User: The target is Immunity protein 51, from the Telluria group: MSDNSVLGIYTFEGIFEGKAVYEYAHPQEHALHKCMLFLLQEGADALWDSAIIEASKFGFEEVAMDAFSILQTEMLEQKPFVDLHPHIEESLTLGSSLVFYEKP

The starting binder is a nanobody: DVQLVESGGGLVQAGGSLRLSCAASGFTVSDYSMYWGRQAPGKGREWVSGIIWSLGTTAYASSVKGRFTISRDNAKNTLYLQMNNLKPEDTALYYCARLTVSRESGVRTVEVHWGQGTQVTVSS

Backbone model:
């Protein structure tokens, strides 16, 4: 991880359209989902365009970005992130990861 | 063949200590993130502690921080959980896990491989 690398946390809503570049356990097709994207990025500012592009690689279209934050070390021990360690480590290893929520 | 075998559980009085071991085979413990989780009767699985390889750090759930210590012995390929000042609410099946993260030709694999568990019972 470079000296300027941080893990960006992007919340958004989007529709899974089934055309993911990444193969993963995806949600129900053609439904609106609330999602959290972890994106390994350079610099502390929101990279909205990069986040939208990455969400599309997970198969989401009509992405409406909501919020951005940066993962801090103490968050690893607090909800909701204490429950998301595999996703956080996926993003640090592979550059990104996505959490989706199927319930309204 | 990946295997994780937990041991060291048992019955202990509140305020006591136990050290859990997780003997790993089929892989090298130091090459992966390793977790401890637990499941109490009538509850879902709860993450307890981890050695987070990608960050070079350890982390603890707030309910155990300051009382539990995760460590590993690379020569024995074994993960440990030192549990001090045990409380009745720590009663649970404790299991270790290995995180695997890989990508091959765009296919992502994220898998948490759990062991069989060792029972810890803390009496009041």
């Amino acid at each position: 991880m470079s000296d300027n690398s941080v893990l960006g946390i992007y919340t958004f809503e989007g529709i899974f359209e089934g055309k993911a570049v990444y193969e993963y356990a995806h949600p129900q097709e053609h439904a609106l989902h609330k999602c959290m994207l972890f994106l390994l990025q350079e610099g502390a500012d929101a990279l909205w365009d990069s986040a939208i592009i990455e969400a599309s690689k997970f198969g989401f279209e009509e992405v409406a970005m909501d919020a951005f934050s940066i993962l801090q070390t103490e968050m690893l021990e607090q909800k909701p992130f204490v429950d998301l360690h595999p996703h956080i480590e996926e993003s640090l290893t592979l550059g990104s990861s996505l959490v989706f929520y199927e319930k309204p | 063949d990946v295997q994780l075998v937990e041991s060291g559980g048992g019955l202990v009085q509140a305020g006591g200590s136990l050290r859990l071991s997780c003997a790993a085979s089929g892989f090298t413990v130091s090459d992966y993130s390793m977790y401890w989780g637990r499941q109490a009767p009538g509850k879902g699985r709860e993450w307890v502690s981890g050695i987070i390889w990608s960050l070079g750090t350890t982390a603890y759930a707030s309910s155990v921080k300051g009382r539990f210590t995760i460590s590993r012995d690379n020569a024995k390929n074994t993960l440990y959980l030192q549990m001090n000042n045990l409380k009745p609410e720590d009663t649970a099946l404790y299991y270790c896990a290995r995180l695997t993260v890989s990508r091959e030709s765009g296919v992502r694999t994220v898998e948490v491989h759990w062991g069989q568990g060792t029972q810890v019972t803390v009496s009041s």

Where does it sit?

Advisor: On a mostly helical surface. Target His85, Pro86, Leu92 and Leu94 offer packing, while Glu77, Glu89 and Glu90 supply negative charge. Numbering is sequential along each chain, not by an antibody scheme. Every structure and every effect on binding here is a computational prediction, not a measurement. Each round mutates the template, meaning the best binder so far.

User: What comes of tryptophan in place of Tyr35 and lysine in place of Arg103?

Advisor: Binding is predicted to stay about the same, so the template is unchanged. Tryptophan still lies against target His85 and Pro86 but loses tyrosine's hydrogen bond to Glu89. Lysine touches target Leu94 without bonding to its backbone. Neither bond seems essential in this setting.

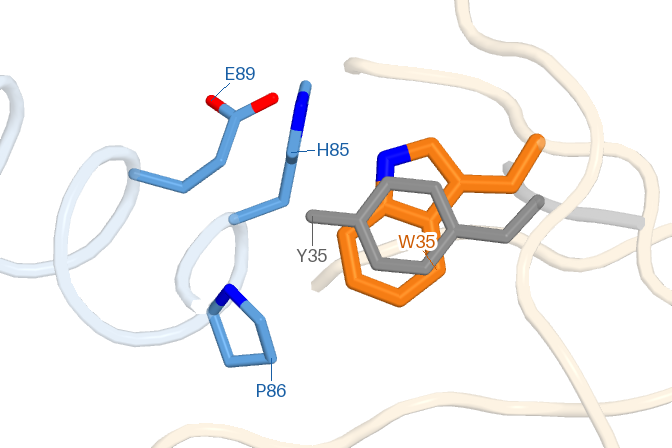
Tryptophan in place of Tyr35 near target His85, Pro86 and Glu89, with the old side chain gray, the new one orange and target residues blue. The close-ups each come from a single predicted structure, whose polar contacts are dashed; the discussion ignores those that don't recur across predictions.

User: And aspartate in place of Ser33, with alanine in place of Gly106?

Advisor: The pair is predicted to weaken binding. Ser33 hydrogen-bonds to target Glu89, while Gly106 grazes target Val21 and Glu23. The variant cannot be placed reliably, so repulsion between aspartate and Glu89 is only an inference.

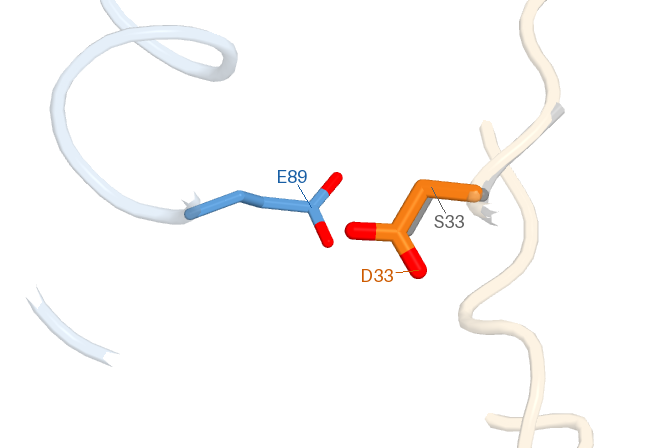
Aspartate in place of Ser33, overlaid on the template's pose beside target Glu89.

User: What about leucine in place of Val101 and glutamate in place of Arg108?

Advisor: This is computed to be unfavorable. In CDR3, Val101 rests on target Glu90, Thr93 and Leu94. Arg108 forms a salt bridge with target Glu90, hydrogen-bonds to Ser96 and lies against Tyr22 and Leu94. The new contacts are uncertain, but reversing the charge probably turns attraction to Glu90 into repulsion.

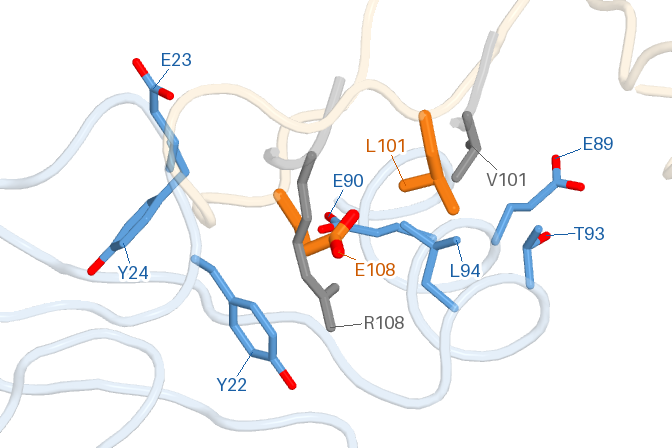
Glutamate in place of Arg108 and leucine in place of Val101, overlaid on the template's pose near target Tyr22, Glu90, Thr93 and Leu94.

User: How do glycine in place of Ser33 and tyrosine in place of Ala59 fare?

Advisor: They are predicted to impair binding, and no dependable pose emerges. Glycine removes the hydroxyl that bonds to target Glu89. Ala59 only brushes target Glu77 and His85, but the gap may be too small for a ring.

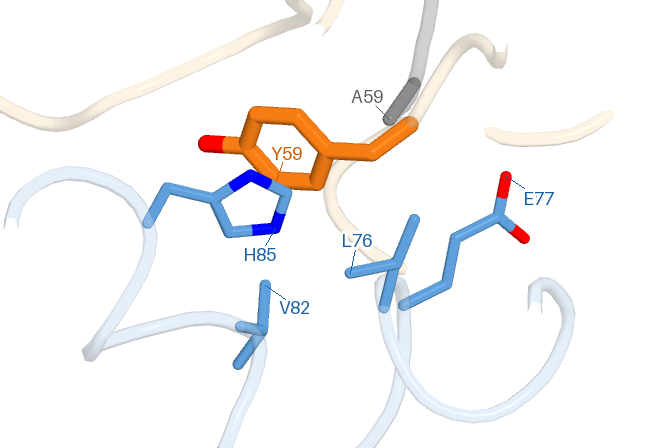
Tyrosine in place of Ala59 near target Leu76, Glu77, Val82 and His85.

User: What happens with arginine in place of Ser54 and leucine in place of Arg103?

Advisor: They are predicted to strengthen binding greatly, and both enter the template. Ser54 bonds to target Glu89 and touches Leu92. The longer arginine gives up that bond, keeps Leu92 and reaches Thr93 with both packing and a hydrogen bond. Leu103 loses the bond to target Leu94's backbone but stays against that residue, a plausible hydrophobic match. The mutations' separate shares are unknown.

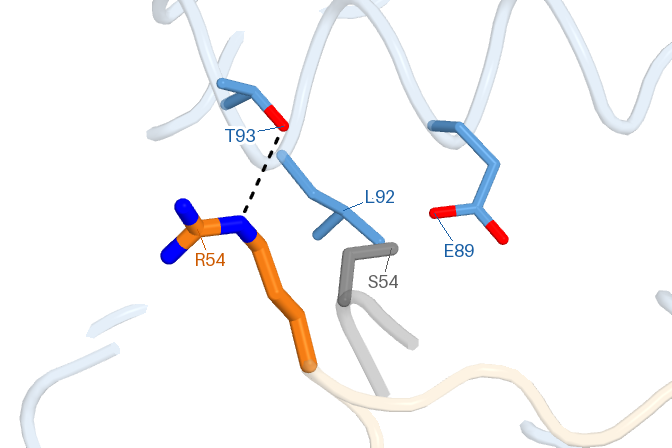
Arginine in place of Ser54 beside target Glu89, Leu92 and Thr93.

User: And lysine in place of Tyr35, with leucine in place of Thr57?

Advisor: Predicted binding weakens sharply. Tyr35 rests on target His85 and bonds to Glu89, while Thr57 touches target Thr73. The variant's position is unresolved. Lysine's charge may not compensate for the lost ring, or leucine may crowd Thr73.

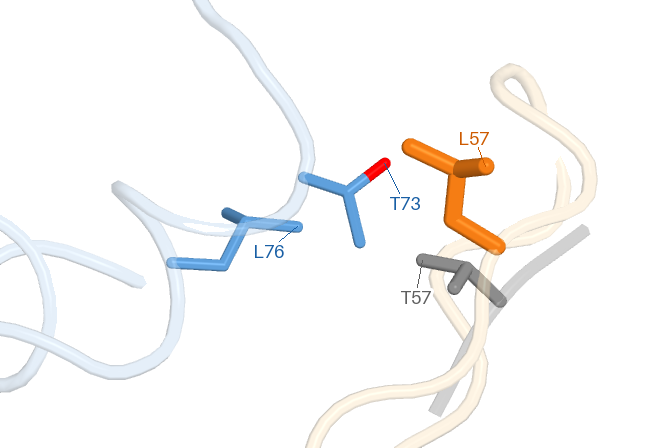
Leucine in place of Thr57 near target Thr73 and Leu76.

User: What of phenylalanine in place of Ile52 and valine in place of Thr57?

Advisor: This round is predicted to improve binding greatly, and both mutations are carried forward. Ile52, in CDR2, only skims the surface, whereas phenylalanine settles against target Leu76 and His85, probably filling unused space. Valine keeps threonine's contact with target Thr73, offering a similar shape without the hydroxyl. The ring makes the visible gain, though either mutation could contribute.

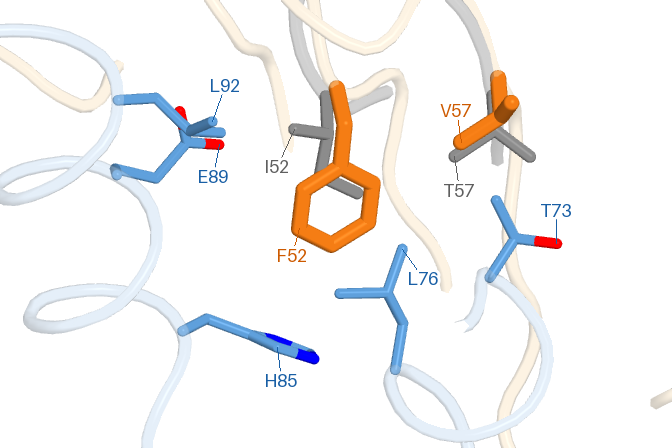
Phenylalanine in place of Ile52 and valine in place of Thr57 near target Thr73, Leu76 and His85.

User: How about proline in place of Arg54 and tyrosine in place of Leu103?

Advisor: They are computed to be highly unfavorable, leaving no trustworthy pose. Proline cannot reproduce arginine's hydrogen bond to target Thr93 and may distort CDR2. Tyrosine could also fit target Leu94 less well than leucine does.

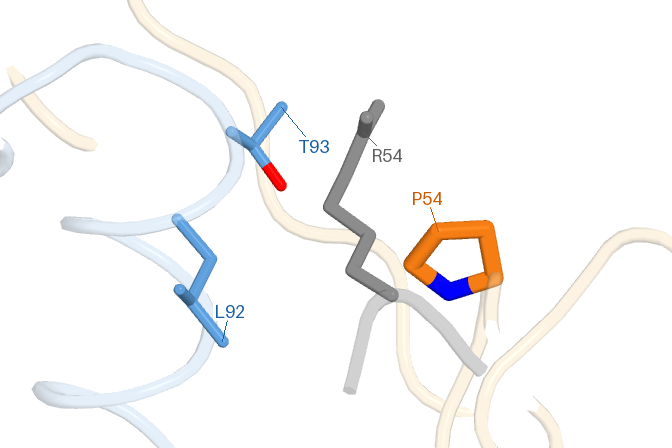
Proline in place of Arg54, overlaid on the template's pose beside target Leu92 and Thr93.

User: And tyrosine in place of Phe52, with glutamine in place of Arg108?

Advisor: The combination is predicted to impair binding severely. Its contacts are uncertain, but neutral glutamine cannot keep the salt bridge with target Glu90. Tyrosine also brings a polar group to the ring that sits against target Leu76 and His85.

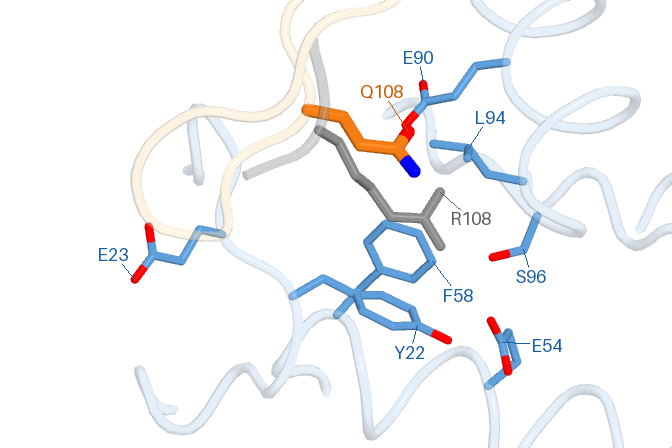
Glutamine in place of Arg108, overlaid on the template's pose near target Tyr22, Glu90, Leu94 and Ser96.

User: What follows from arginine in place of Leu103 and threonine in place of Val110?

Advisor: Binding is predicted to weaken. Arginine touches target Leu94, as leucine does. Val110 lies against target Pro86 and Glu90, but threonine keeps only Pro86. The lost packing, or greater polarity at either position, may be responsible.

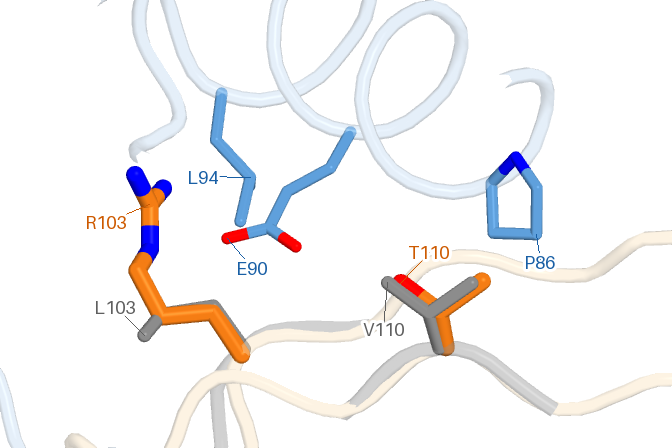
Threonine in place of Val110 and arginine in place of Leu103 near target Pro86, Glu90 and Leu94.

User: What about phenylalanine in place of Leu55 and tryptophan in place of Val101?

Advisor: These are computed to be strongly unfavorable. Phe55 keeps target Leu92 but trades Leu76 for Leu71. Trp101 retains valine's partners and adds a hydrogen bond to target Pro86's backbone. However, binder Arg54 loses target Thr93, and binder Tyr35 loses target His85, suggesting that the added bulk displaces other contacts.

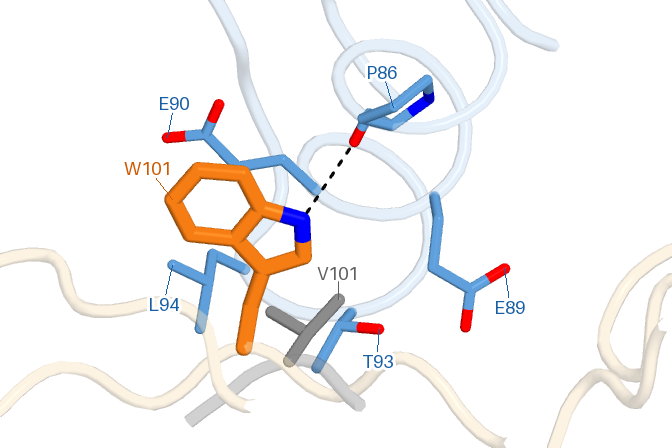
Tryptophan in place of Val101 near target Pro86, Glu89, Glu90, Thr93 and Leu94.

User: And serine in place of Arg54, with arginine in place of Gly106?

Advisor: The pair is predicted to weaken binding greatly. Serine keeps target Leu92 but loses both the packing and the bond at Thr93. Arg106 gains a backbone-to-backbone hydrogen bond with target Glu23, which glycine scarcely meets. Losing Thr93 is a plausible cause, though the round does not isolate it.

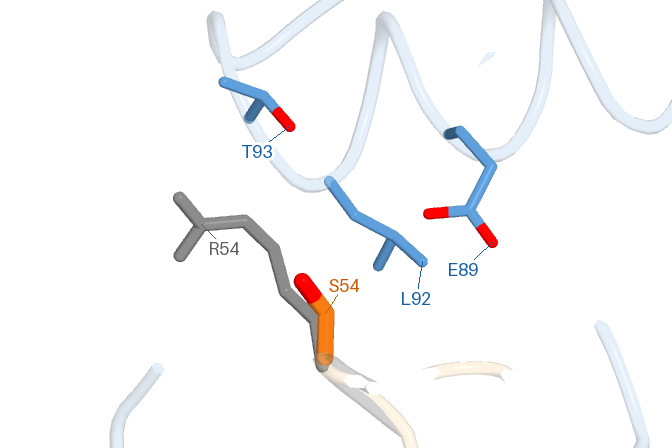
Serine in place of Arg54 beside target Glu89, Leu92 and Thr93.

User: How do lysine in place of Val57 and phenylalanine in place of Leu99 compare?

Advisor: They are predicted to impair binding markedly. Lysine still touches target Thr73, and Phe99 adds target His85 to leucine's partners, Pro86 and Glu89. Meanwhile binder Arg54 leaves target Thr93 and bonds to Leu92's backbone. A local gain may again be disturbing the fit elsewhere.

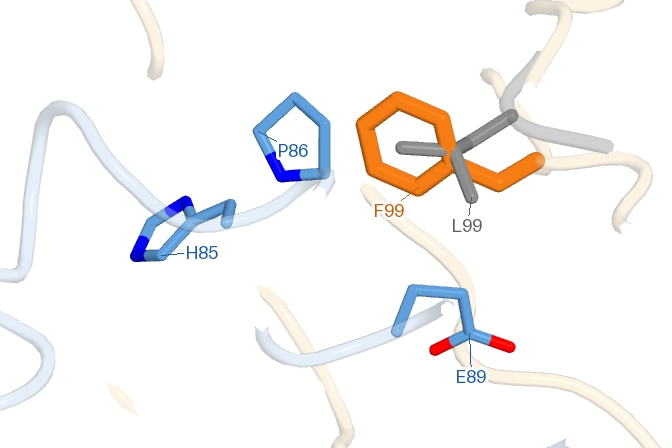
Phenylalanine in place of Leu99 near target His85, Pro86 and Glu89.

User: What of asparagine in place of Arg54 and isoleucine in place of Ala59?

Advisor: Predicted binding is much weaker. The shorter asparagine reaches target Leu92 but not Thr93. Isoleucine keeps target Leu76 and Glu77 and adds His85, while the binder's framework Trp47 loses target Val82 and His85, perhaps nudged aside.

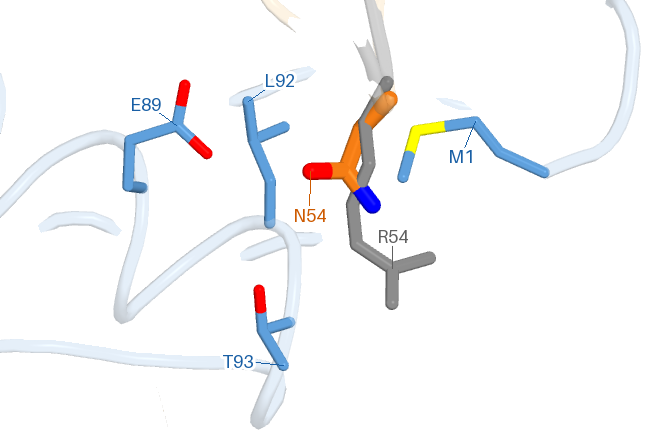
Asparagine in place of Arg54 near target Met1, Glu89, Leu92 and Thr93.

User: And asparagine in place of Tyr35, with arginine in place of Leu55?

Advisor: This is computed to be very unfavorable, with no reliable placement. Asparagine is probably too short to span target His85 and Glu89 as tyrosine does. Arginine puts a charge where Leu55 meets the hydrophobic target residues Leu76 and Leu92.

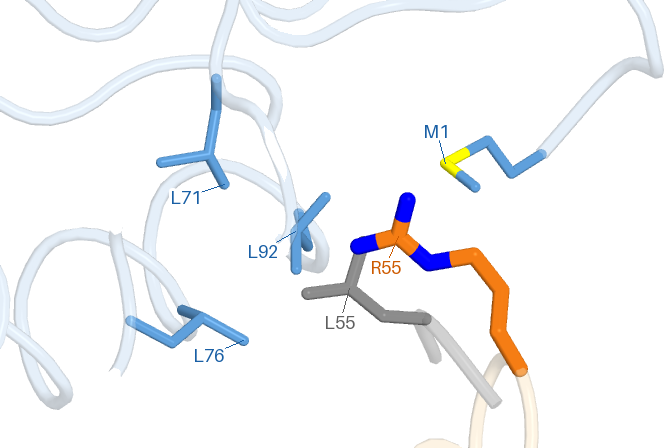
Arginine in place of Leu55, overlaid on the template's pose near target Leu71, Leu76 and Leu92.

User: What comes of asparagine in place of Arg108 and alanine in place of Val110?

Advisor: They are predicted to weaken binding severely. The new geometry is unclear, but both side chains shrink. Asparagine forfeits the salt bridge to target Glu90, and alanine likely covers less of target Pro86 and Glu90.

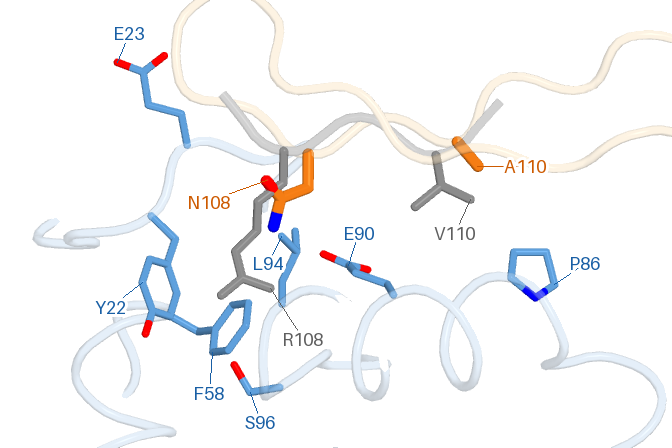
Asparagine in place of Arg108 and alanine in place of Val110, overlaid on the template's pose near target Pro86, Glu90, Leu94 and Ser96.

User: How about histidine in place of Ala59 and leucine in place of Ser102?

Advisor: These are predicted to impair binding greatly. In this template Ala59 sits against target Leu76 and Glu77, where histidine may not fit. Ser102 hardly reaches target Leu94. Without a dependable pose, the cause remains open.

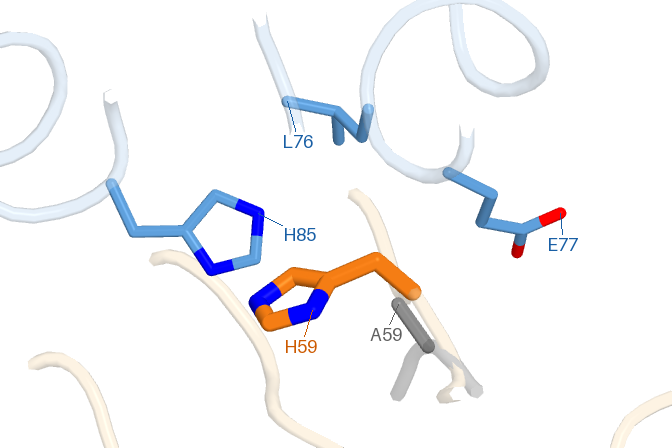
Histidine in place of Ala59 near target Leu76, Glu77 and His85.

User: And tyrosine in place of Phe52, with threonine in place of Val57?

Advisor: The pair is computed to be strongly unfavorable. Tyrosine keeps target Leu76 and His85 and adds a hydrogen bond to His85, while threonine keeps target Thr73. Yet binder Tyr35 loses its bond to target Glu89, and binder Arg54 its packing against target Thr93. Stripping water from two added hydroxyls may cost more than the new bond repays.

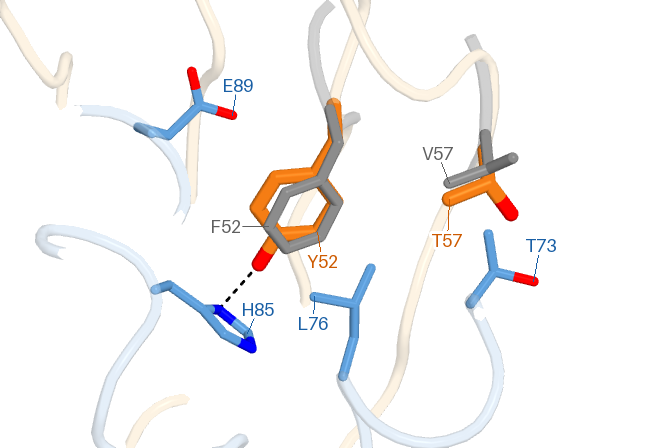
Tyrosine in place of Phe52 and threonine in place of Val57 near target Thr73, Leu76, His85 and Glu89.

User: Which design ranks best overall?

Advisor: The one with phenylalanine in place of Ile52, arginine in place of Ser54, valine in place of Thr57 and leucine in place of Arg103. It is predicted to bind far more strongly than the starting nanobody.

Its sequence is: DVQLVESGGGLVQAGGSLRLSCAASGFTVSDYSMYWGRQAPGKGREWVSGIFWRLGVTAYASSVKGRFTISRDNAKNTLYLQMNNLKPEDTALYYCARLTVSLESGVRTVEVHWGQGTQVTVSS

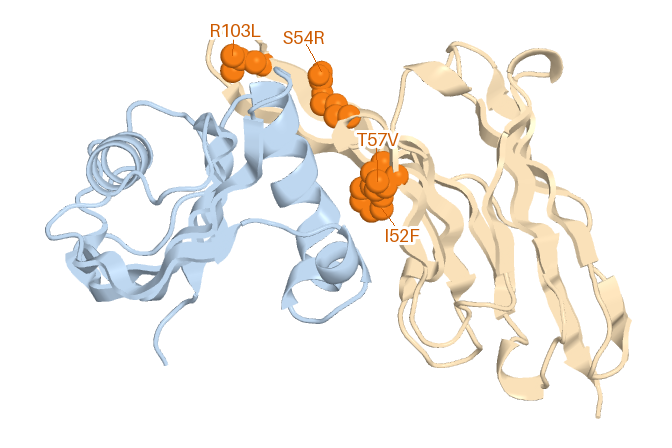
The whole final complex, with the target pale blue, the binder pale orange and side chains that differ from the start as orange spheres.

User: What does this target want from a binder?

Advisor: The predictions favor close nonpolar packing anchored by a few polar contacts, although paired mutations make each preference an inference. In CDR2, that means Phe52 against target Leu76 and His85, Leu55 against target Leu76 and Leu92, compact residues at 57 and 59, and a long Arg54 reaching target Thr93.

In CDR3, they favor positively charged Arg108 for target Glu90 and Ser96, with the aliphatic Leu99, Val101, Leu103 and Val110 along the target's helix from Pro86 to Leu94. In CDR1, Ser33 and Tyr35 offer hydroxyls to target Glu89, though tryptophan's tolerance at 35 suggests the ring matters more there. Framework Trp47 covers target Val82 and His85, while binder Tyr60 and Lys65 engage target Glu77.

The predictions argue against acidic side chains facing target Glu89 or Glu90, shortening binder Arg54 or Arg108, adding polarity at binder positions 52, 55, 57 or 110, and adding bulk at 59, 99 or 101. An extra contact seems to help little when it dislodges existing ones.